The target was glutathione S-transferase: MLMDGAEDFRTKYVGMIYQNYDTGKDKYIEELPDRLSKFEAILSHNKSGFLVGDKVSIADYSLFDVLLNHQVLCSSCLDSFPAVKSFVEKMAARPKIKAFLESDAYKKLPINGNGKQ

The starting antibody Fv (heavy chain HC and light chain LC, each numbered sequentially): VH: EVQLVESGGGLVQPGGSLRLSCAASGFDLSIYGIHWVRQAPGKGLEWVASINPLLEFISYADSVKGRFTISADTSKNTAYLQMNSLRAEDTAVYYCARNGPQVLRLNFYFGMAYWGQGTLVTVSS VL: DIQMTQSPSSLSASVGDRVTITCRASQSISSYLFAWYQQKPGKAPKLLIYSASSLASGVPSRFSGSRSGTDFTLTISSLQPEDFATYYCQQGNYHGVFTFGQGTKVELK

The predicted pose of the binder on its target:
Amino acid sequence: MLMDGAEDFRTKYVGMIYQNYDTGKDKYIEELPDRLSKFEAILSHNKSGFLVGDKVSIADYSLFDVLLNHQVLCSSCLDSFPAVKSFVEKMAARPKIKAFLESDAYKKLPINGNGKQ
Amino acid sequence: EVQLVESGGGLVQPGGSLRLSCAASGFDLSIYGIHWVRQAPGKGLEWVASINPLLEFISYADSVKGRFTISADTSKNTAYLQMNSLRAEDTAVYYCARNGPQVLRLNFYFGMAYWGQGTLVTVSS
Amino acid sequence: DIQMTQSPSSLSASVGDRVTITCRASQSISSYLFAWYQQKPGKAPKLLIYSASSLASGVPSRFSGSRSGTDFTLTISSLQPEDFATYYCQQGNYHGVFTFGQGTKVELK
């Protein structure tokens, strides 16, 4: 299930950040293309550019949220994944999302609760 | 302190209309999702509608589609439930609830973490 | 809509008992949008578990949630006097449609 895939992706990231950052970060980034390739395939196949159907859903916001954290982790991580990269740009360009991402309220939020990023 | 206060409940005839308000304080309504959940006397919980102003996301239970409208006025930090064409089975305590921590960070999740006290709607002829 | 069937509908238990409540979804659903709530008479519901297994803030560690297939389980490892209440599961889908189970009343034996 596509939502389960996004949950798994988030869980692996959270595990690395909170339990394995100092020794596991480099390996996590090394394995990241395999995880991203699955989303690349889905987003390339669905002509809407969303994970499910032709309209934005909770699954899209869940994936968008975790991908934003990954761009902080590794700024080049999406360079080889044009459908994922286009998805992030599309979601970030939604007017209310764009305004929120540019706001002081968003900028004050920590990336993670333990200061790792 | 996060608080949600429902108001606008009362007695109304079948086919009538009523507007419920959910006044929020201690957080910015423009960022968080708001849910309406009802409970008929002696019965279980039934989800009614949800809105997330940031995600531009609105959804309704099948039992209320076309009759109820959820909205938010972020300038007043208040959500609303406009209930039209009311039926006897709409009789319930109506709660508003907020989802958990902030959206668009890894702390984001969809639990109804904060609840108001409820407001009673009675639909009776 | 997806239907949630809770079992049992009620149970009697003693302080200290291990209590298990199961919620079965009518089809495969995401753990991410799945939650458990406690409700006492005259009170609003209280969130216990979110994302199927994550403990909400301030909730005692005797509460836990788990999943096997379409079966979601709430466990109270050692029932306390304050745990006599009605418990509801709740699921959601990718379009923000939510469904509660019918409830399980936990009563003092």

Nothing here was tested at the bench, so all structures and changes in binding are predictions.

## Mutant 1: HC Leu106

The first mutant had phenylalanine in place of HC Leu106, a CDR-H3 residue lying against the target's Arg10, Tyr13, Val66 and Asn69. It ranked about level with the parent sequence, which was retained. The ring sat instead among target Phe64, Asp65, Ile97, Phe100 and Leu101, apparently trading one patch for another.

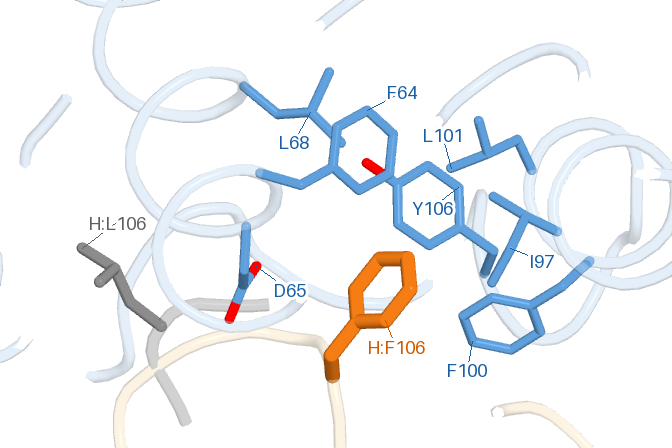
Phenylalanine (orange) in place of HC Leu106 (gray, overlaid on the new pose), with target residues including Phe64 and Phe100 in blue. Dashes in these pictures mark polar contacts in a single prediction; only those that persist from model to model count as bonds in the text.

## Mutant 2: HC Leu54

In CDR-H2, phenylalanine went in place of HC Leu54, which touched target Lys96, Ile97 and Phe100. Computed binding went down, and the mutation was dropped. The ring reached no new partners, while HC Glu56 lost target Lys96, suggesting that the extra bulk disturbed the loop.

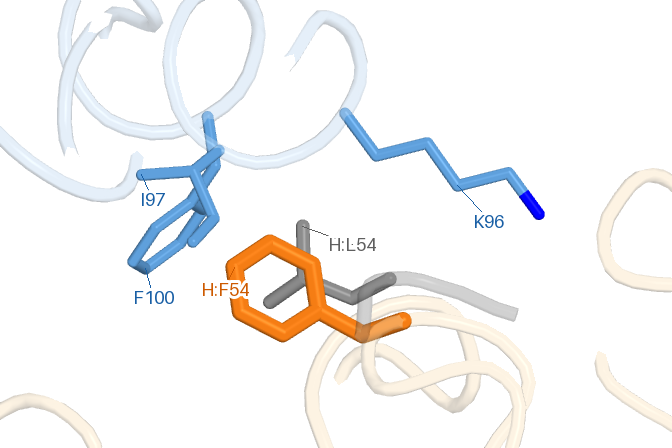
Phenylalanine in place of HC Leu54, beside target Lys96, Ile97 and Phe100.

## Mutant 3: HC Pro53 and Arg105

Leucine in place of HC Pro53 came with phenylalanine in place of HC Arg105. The proline's backbone had hydrogen-bonded to target Lys96; the arginine had bonded to target Asp65, Tyr106 and Leu109 and touched Ile111. The ranking hardly moved, so the parent sequence stayed. The leucine only grazed Lys96, and the phenylalanine settled by target Phe64, Asp65, Ile97, Phe100 and Leu101. Burying this largely nonpolar surface may have offset the lost hydrogen bonds.

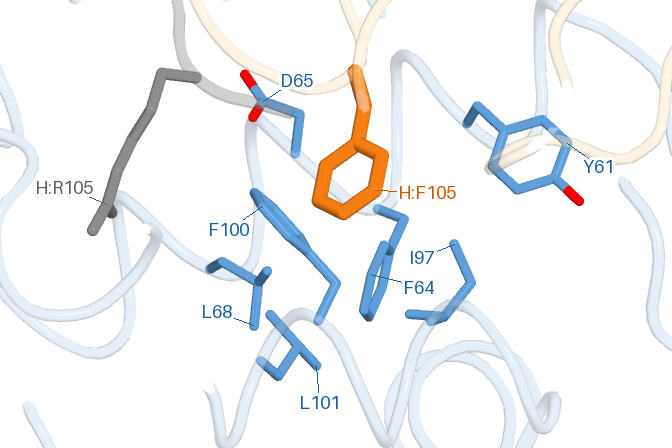
Phenylalanine in place of HC Arg105, poses overlaid, near target Phe64, Ile97 and Phe100.

## Mutant 4: HC Arg105 and LC Tyr32

Asparagine in place of the same HC Arg105 was paired with aspartate in place of LC Tyr32, which rested on target Met3 and Glu7. This mutant ranked lower and was discarded. The asparagine made no lasting contact, and the aspartate brought a negative charge close to Glu7. Either could have outweighed the new hydrogen bonds from LC Ser31 to Glu7.

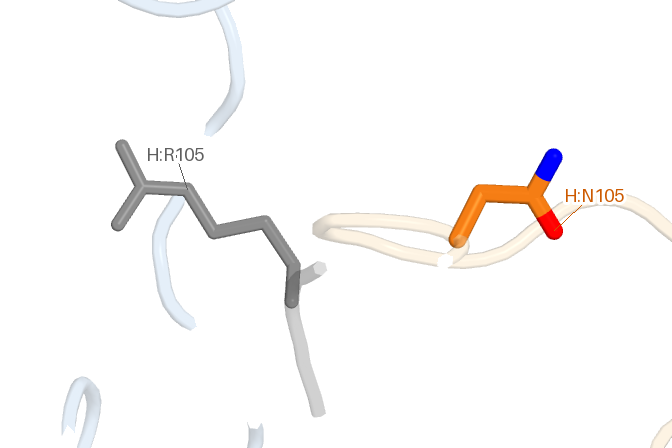
Asparagine in place of HC Arg105, poses overlaid, with no target residue close enough to draw.

## Mutant 5: LC Ser30

Leucine went in place of LC Ser30, a CDR-L1 residue brushing target Met3 and Asp4. Computed binding held steady, and the parent sequence remained. The leucine leaned on Met3, but this added nonpolar contact seemingly counted for little.

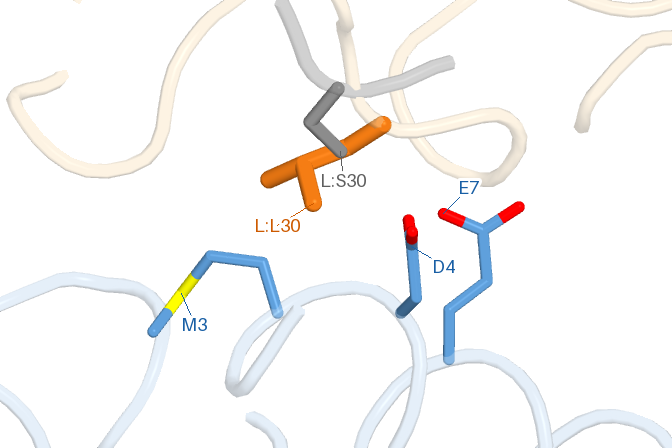
Leucine in place of LC Ser30, near target Met3, Asp4 and Glu7.

## Mutant 6: HC Glu56 and LC Tyr32

This mutant had glutamine in place of HC Glu56, which touched target Lys96, and asparagine in place of LC Tyr32, which touched target Met3 and Glu7. The modelled interface deteriorated, and neither was kept. The pose shifted, leaving the glutamine just within reach of target Val56 and the asparagine of target Tyr18. Losing the charge, the ring or both may have removed an anchor.

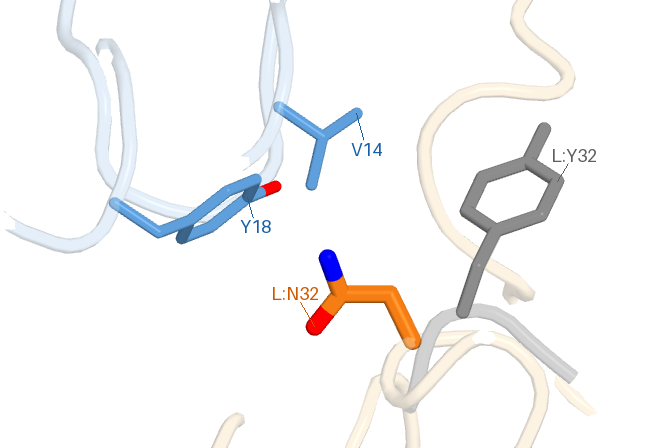
Asparagine in place of LC Tyr32, poses overlaid, near target Val14 and Tyr18.

## Mutant 7: HC Phe108

Next came leucine in place of HC Phe108, which only skimmed target Asp65. With the rank essentially unchanged, the parent sequence stood. The leucine made faint contact with target Arg10 and Asp65, so this side chain probably contributed little.

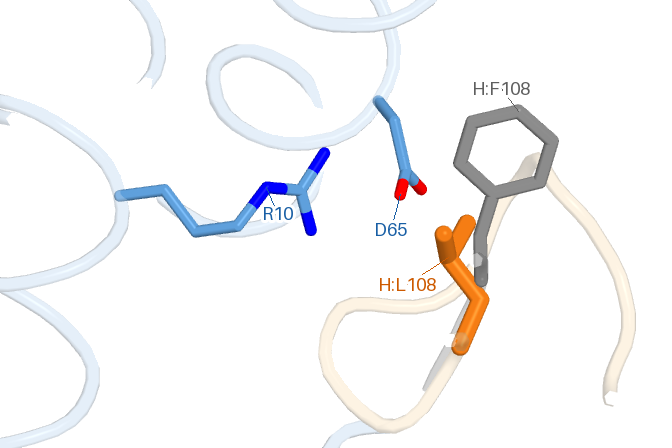
Leucine in place of HC Phe108, near target Arg10 and Asp65.

## Mutant 8: LC Gly96

In CDR-L3, asparagine went in place of LC Gly96, which lightly met target Ile58. Computed binding stayed about the same, and the glycine was retained. The asparagine sat more fully against Ile58, but a polar amide probably gained little from a hydrocarbon partner.

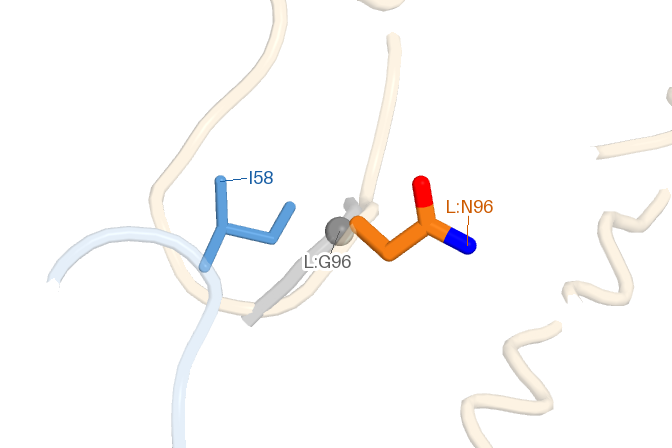
Asparagine in place of LC Gly96, beside target Ile58.

## Mutant 9: HC Tyr109

Arginine was put in place of HC Tyr109, a CDR-H3 residue without a stable target contact. The modelled interface improved, and this mutant became the parent sequence. The arginine had no consistent partner either, but nearby HC Asn107 gained hydrogen bonds to target Ser62 and Asp65, while HC Pro53 lost its bond to target Lys96. The benefit was probably indirect, through the loop's conformation.

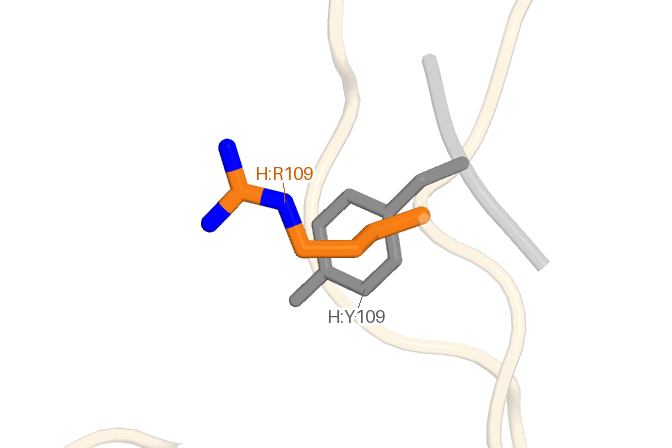
Arginine in place of HC Tyr109, with no target residue close enough to draw.

## Mutant 10: HC Leu54

Phenylalanine in place of HC Leu54, still against target Lys96, Ile97 and Phe100, was tried on the new parent sequence. It ranked lower and was set aside. The ring kept those neighbors, while HC Arg105 gained contact with target Ile111 but lost its backbone hydrogen bond to Asp65. Again, the bulk appeared to unsettle other contacts.

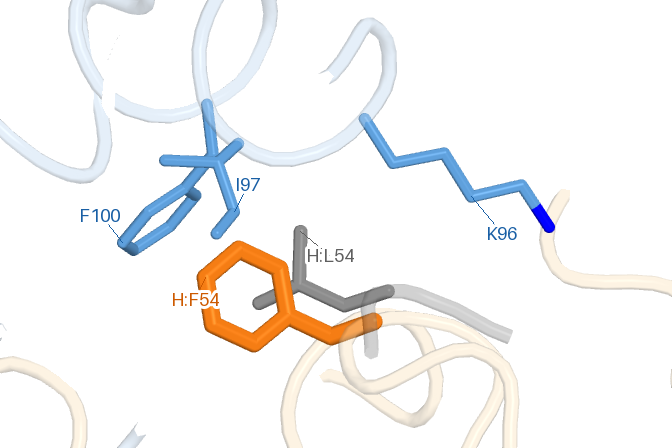
Phenylalanine in place of HC Leu54, with target Lys96, Ile97 and Phe100.

## Mutant 11: HC Phe110 and LC Tyr94

Tyrosine in place of HC Phe110, by now without a regular contact, accompanied leucine in place of LC Tyr94, which touched target Met3, Asp4, Glu7, Ile58 and Ala59 and hydrogen-bonded to Asp4 and Ile58. Computed binding went up, and both mutations entered the parent sequence. HC Tyr110 and LC Leu33 now pressed against Ile58, while LC Leu94 kept the Met3 contact and the backbone-to-backbone bond with Ile58. Closer enclosure of Ile58 may explain the gain, though neither mutation was tested alone.

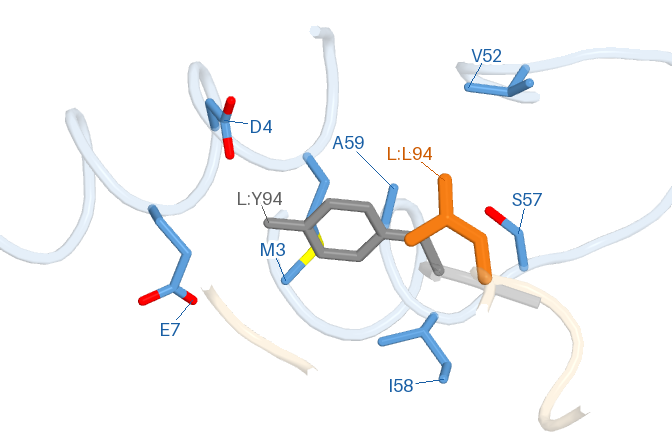
Leucine in place of LC Tyr94, near target Met3, Asp4 and Ile58.

## Mutant 12: HC Val103

Asparagine went in place of HC Val103, which lay against target Arg10. The mutant ranked much as before and was not adopted. The asparagine found no firm partner and HC Leu104 lost contacts, while HC Arg109 formed a salt bridge with target Glu7 but approached the like-charged Arg10. These changes may have cancelled out.

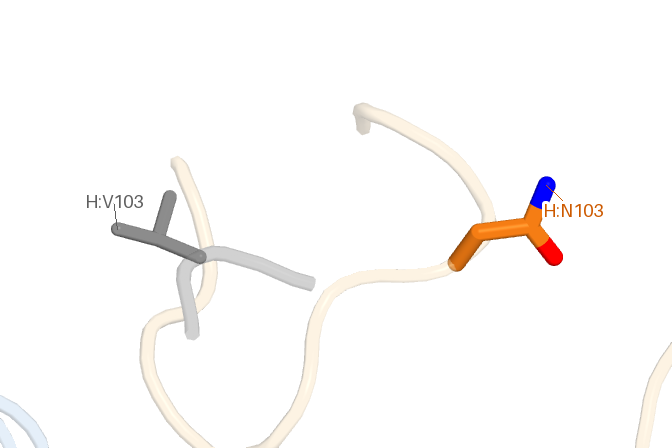
Asparagine in place of HC Val103, poses overlaid, with no target residue in drawing range.

## Mutant 13: HC Ile31 and Leu54

Threonine in place of HC Ile31, the CDR-H1 contact with target Phe100, joined phenylalanine in place of HC Leu54, beside target Lys96, Ile97 and Phe100. Computed binding went down sharply, and the pair was rejected. The threonine lost Phe100, the ring found no new partners, and HC Arg105 lost hydrogen bonds to target Asp65 and Asn69. Phenylalanine alone had cost less on earlier parent sequences, so uncovering Phe100 probably added to the damage.

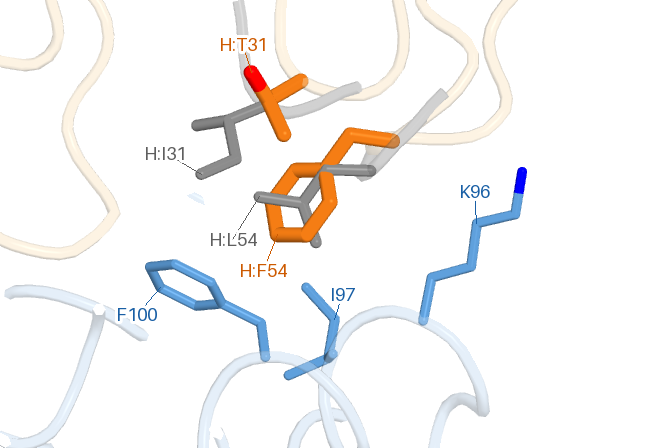
Threonine in place of HC Ile31 and phenylalanine in place of HC Leu54, near target Lys96, Ile97 and Phe100.

## Mutant 14: HC Gln102 and LC His95

Tryptophan went in place of HC Gln102, which grazed target Leu109, and glutamate in place of LC His95, which rested on target Ser57. The modelled interface deteriorated greatly, and the parent sequence stayed. Neither new residue held a contact, and HC Phe57 came away from target Ser57 and Tyr61. Either the bulky indole or the new charge could have been responsible.

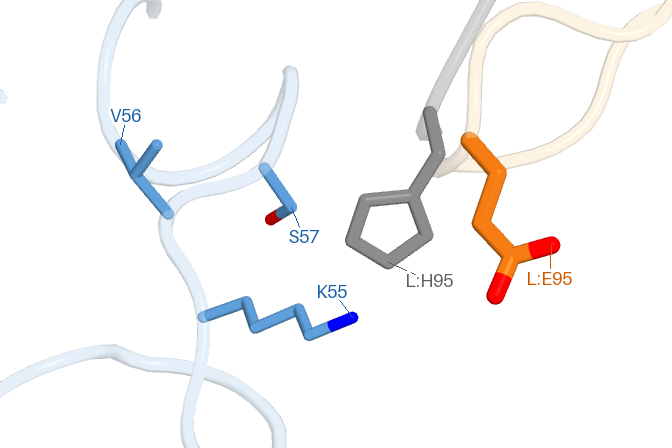
Glutamate in place of LC His95, near target Lys55, Val56 and Ser57.

## Mutant 15: HC Arg105 and LC Tyr32

Lysine in place of HC Arg105, then hydrogen-bonded to target Asp65, Asn69 and Tyr106, came with isoleucine in place of LC Tyr32, against target Met3 and Glu7. The pair ranked lower and was dropped. Both kept their packing partners, but the lysine lost the Asn69 bond and bonded to the backbones of target Tyr106 and Leu109. Arginine's branched hydrogen-bonding group or tyrosine's broad ring may have been missed.

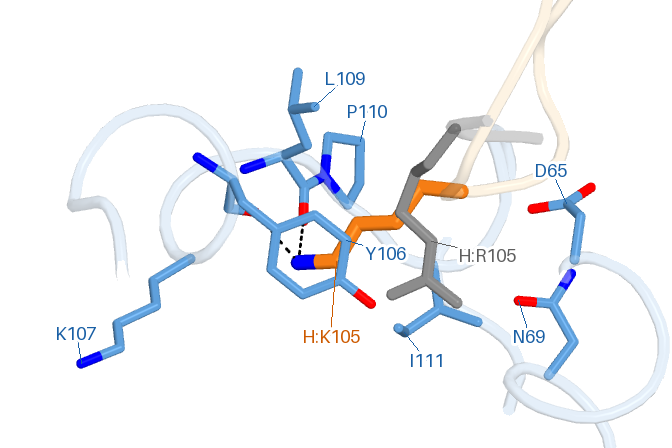
Lysine in place of HC Arg105, near target Asp65, Asn69, Tyr106 and Leu109.

## Mutant 16: HC Leu106

Isoleucine went in place of HC Leu106, which now touched target Phe64, Asp65 and Phe100, with a backbone hydrogen bond to Asp65. This mutant ranked higher and became the parent sequence. The isoleucine preserved those contacts and added target Leu68, while HC Leu104 gained a backbone bond to Asp65 and HC Asn107 reached target Tyr61. Branching nearer the backbone probably fitted this hydrophobic patch better and steadied the loop.

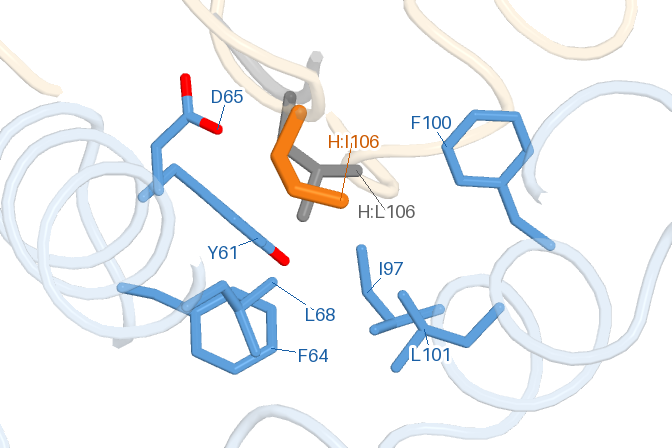
Isoleucine in place of HC Leu106, among target Phe64, Asp65, Leu68 and Phe100.

## The resulting design

Mutant 16 was the best design and ranked far higher than the start. It carried isoleucine in place of HC Leu106, arginine in place of HC Tyr109, tyrosine in place of HC Phe110 and leucine in place of LC Tyr94.

Its sequence was: VH: EVQLVESGGGLVQPGGSLRLSCAASGFDLSIYGIHWVRQAPGKGLEWVASINPLLEFISYADSVKGRFTISADTSKNTAYLQMNSLRAEDTAVYYCARNGPQVLRINFRYGMAYWGQGTLVTVSS VL: DIQMTQSPSSLSASVGDRVTITCRASQSISSYLFAWYQQKPGKAPKLLIYSASSLASGVPSRFSGSRSGTDFTLTISSLQPEDFATYYCQQGNLHGVFTFGQGTKVELK

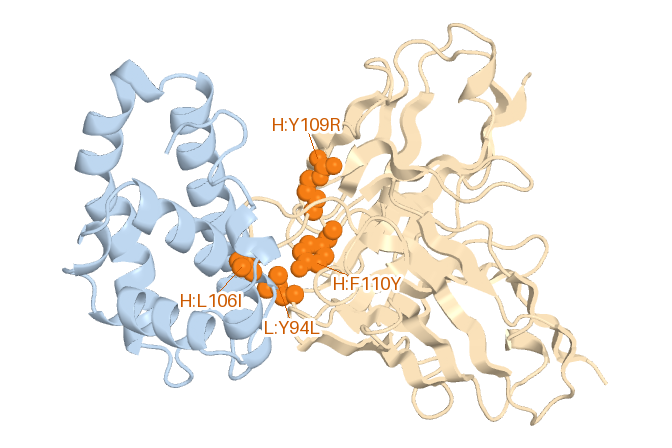
The final complex, with the target pale blue, the binder pale orange and the mutated side chains as orange spheres.

The predictions favored a CDR-H3 that presented its backbone to target Asp65, with HC Asn107 bonding to target Ser62 and HC Arg105 to target Asn69 and Tyr106. Arginine at HC 109 seemed to help indirectly. Around target Phe100, they favored aliphatic side chains: HC Ile31, HC Leu54 and HC Ile106. Target Ile58 was best served by an aromatic and aliphatic enclosure of HC Phe57, HC Tyr110, LC Tyr32 and LC Leu33, plus a backbone bond from LC Leu94.

The clearest thing to avoid was phenylalanine at HC 54. Replacing LC Tyr32, HC Ile31, HC Glu56, HC Gln102 or LC His95, or putting asparagine or lysine at HC 105, was also disfavored, although that evidence came only from paired mutations.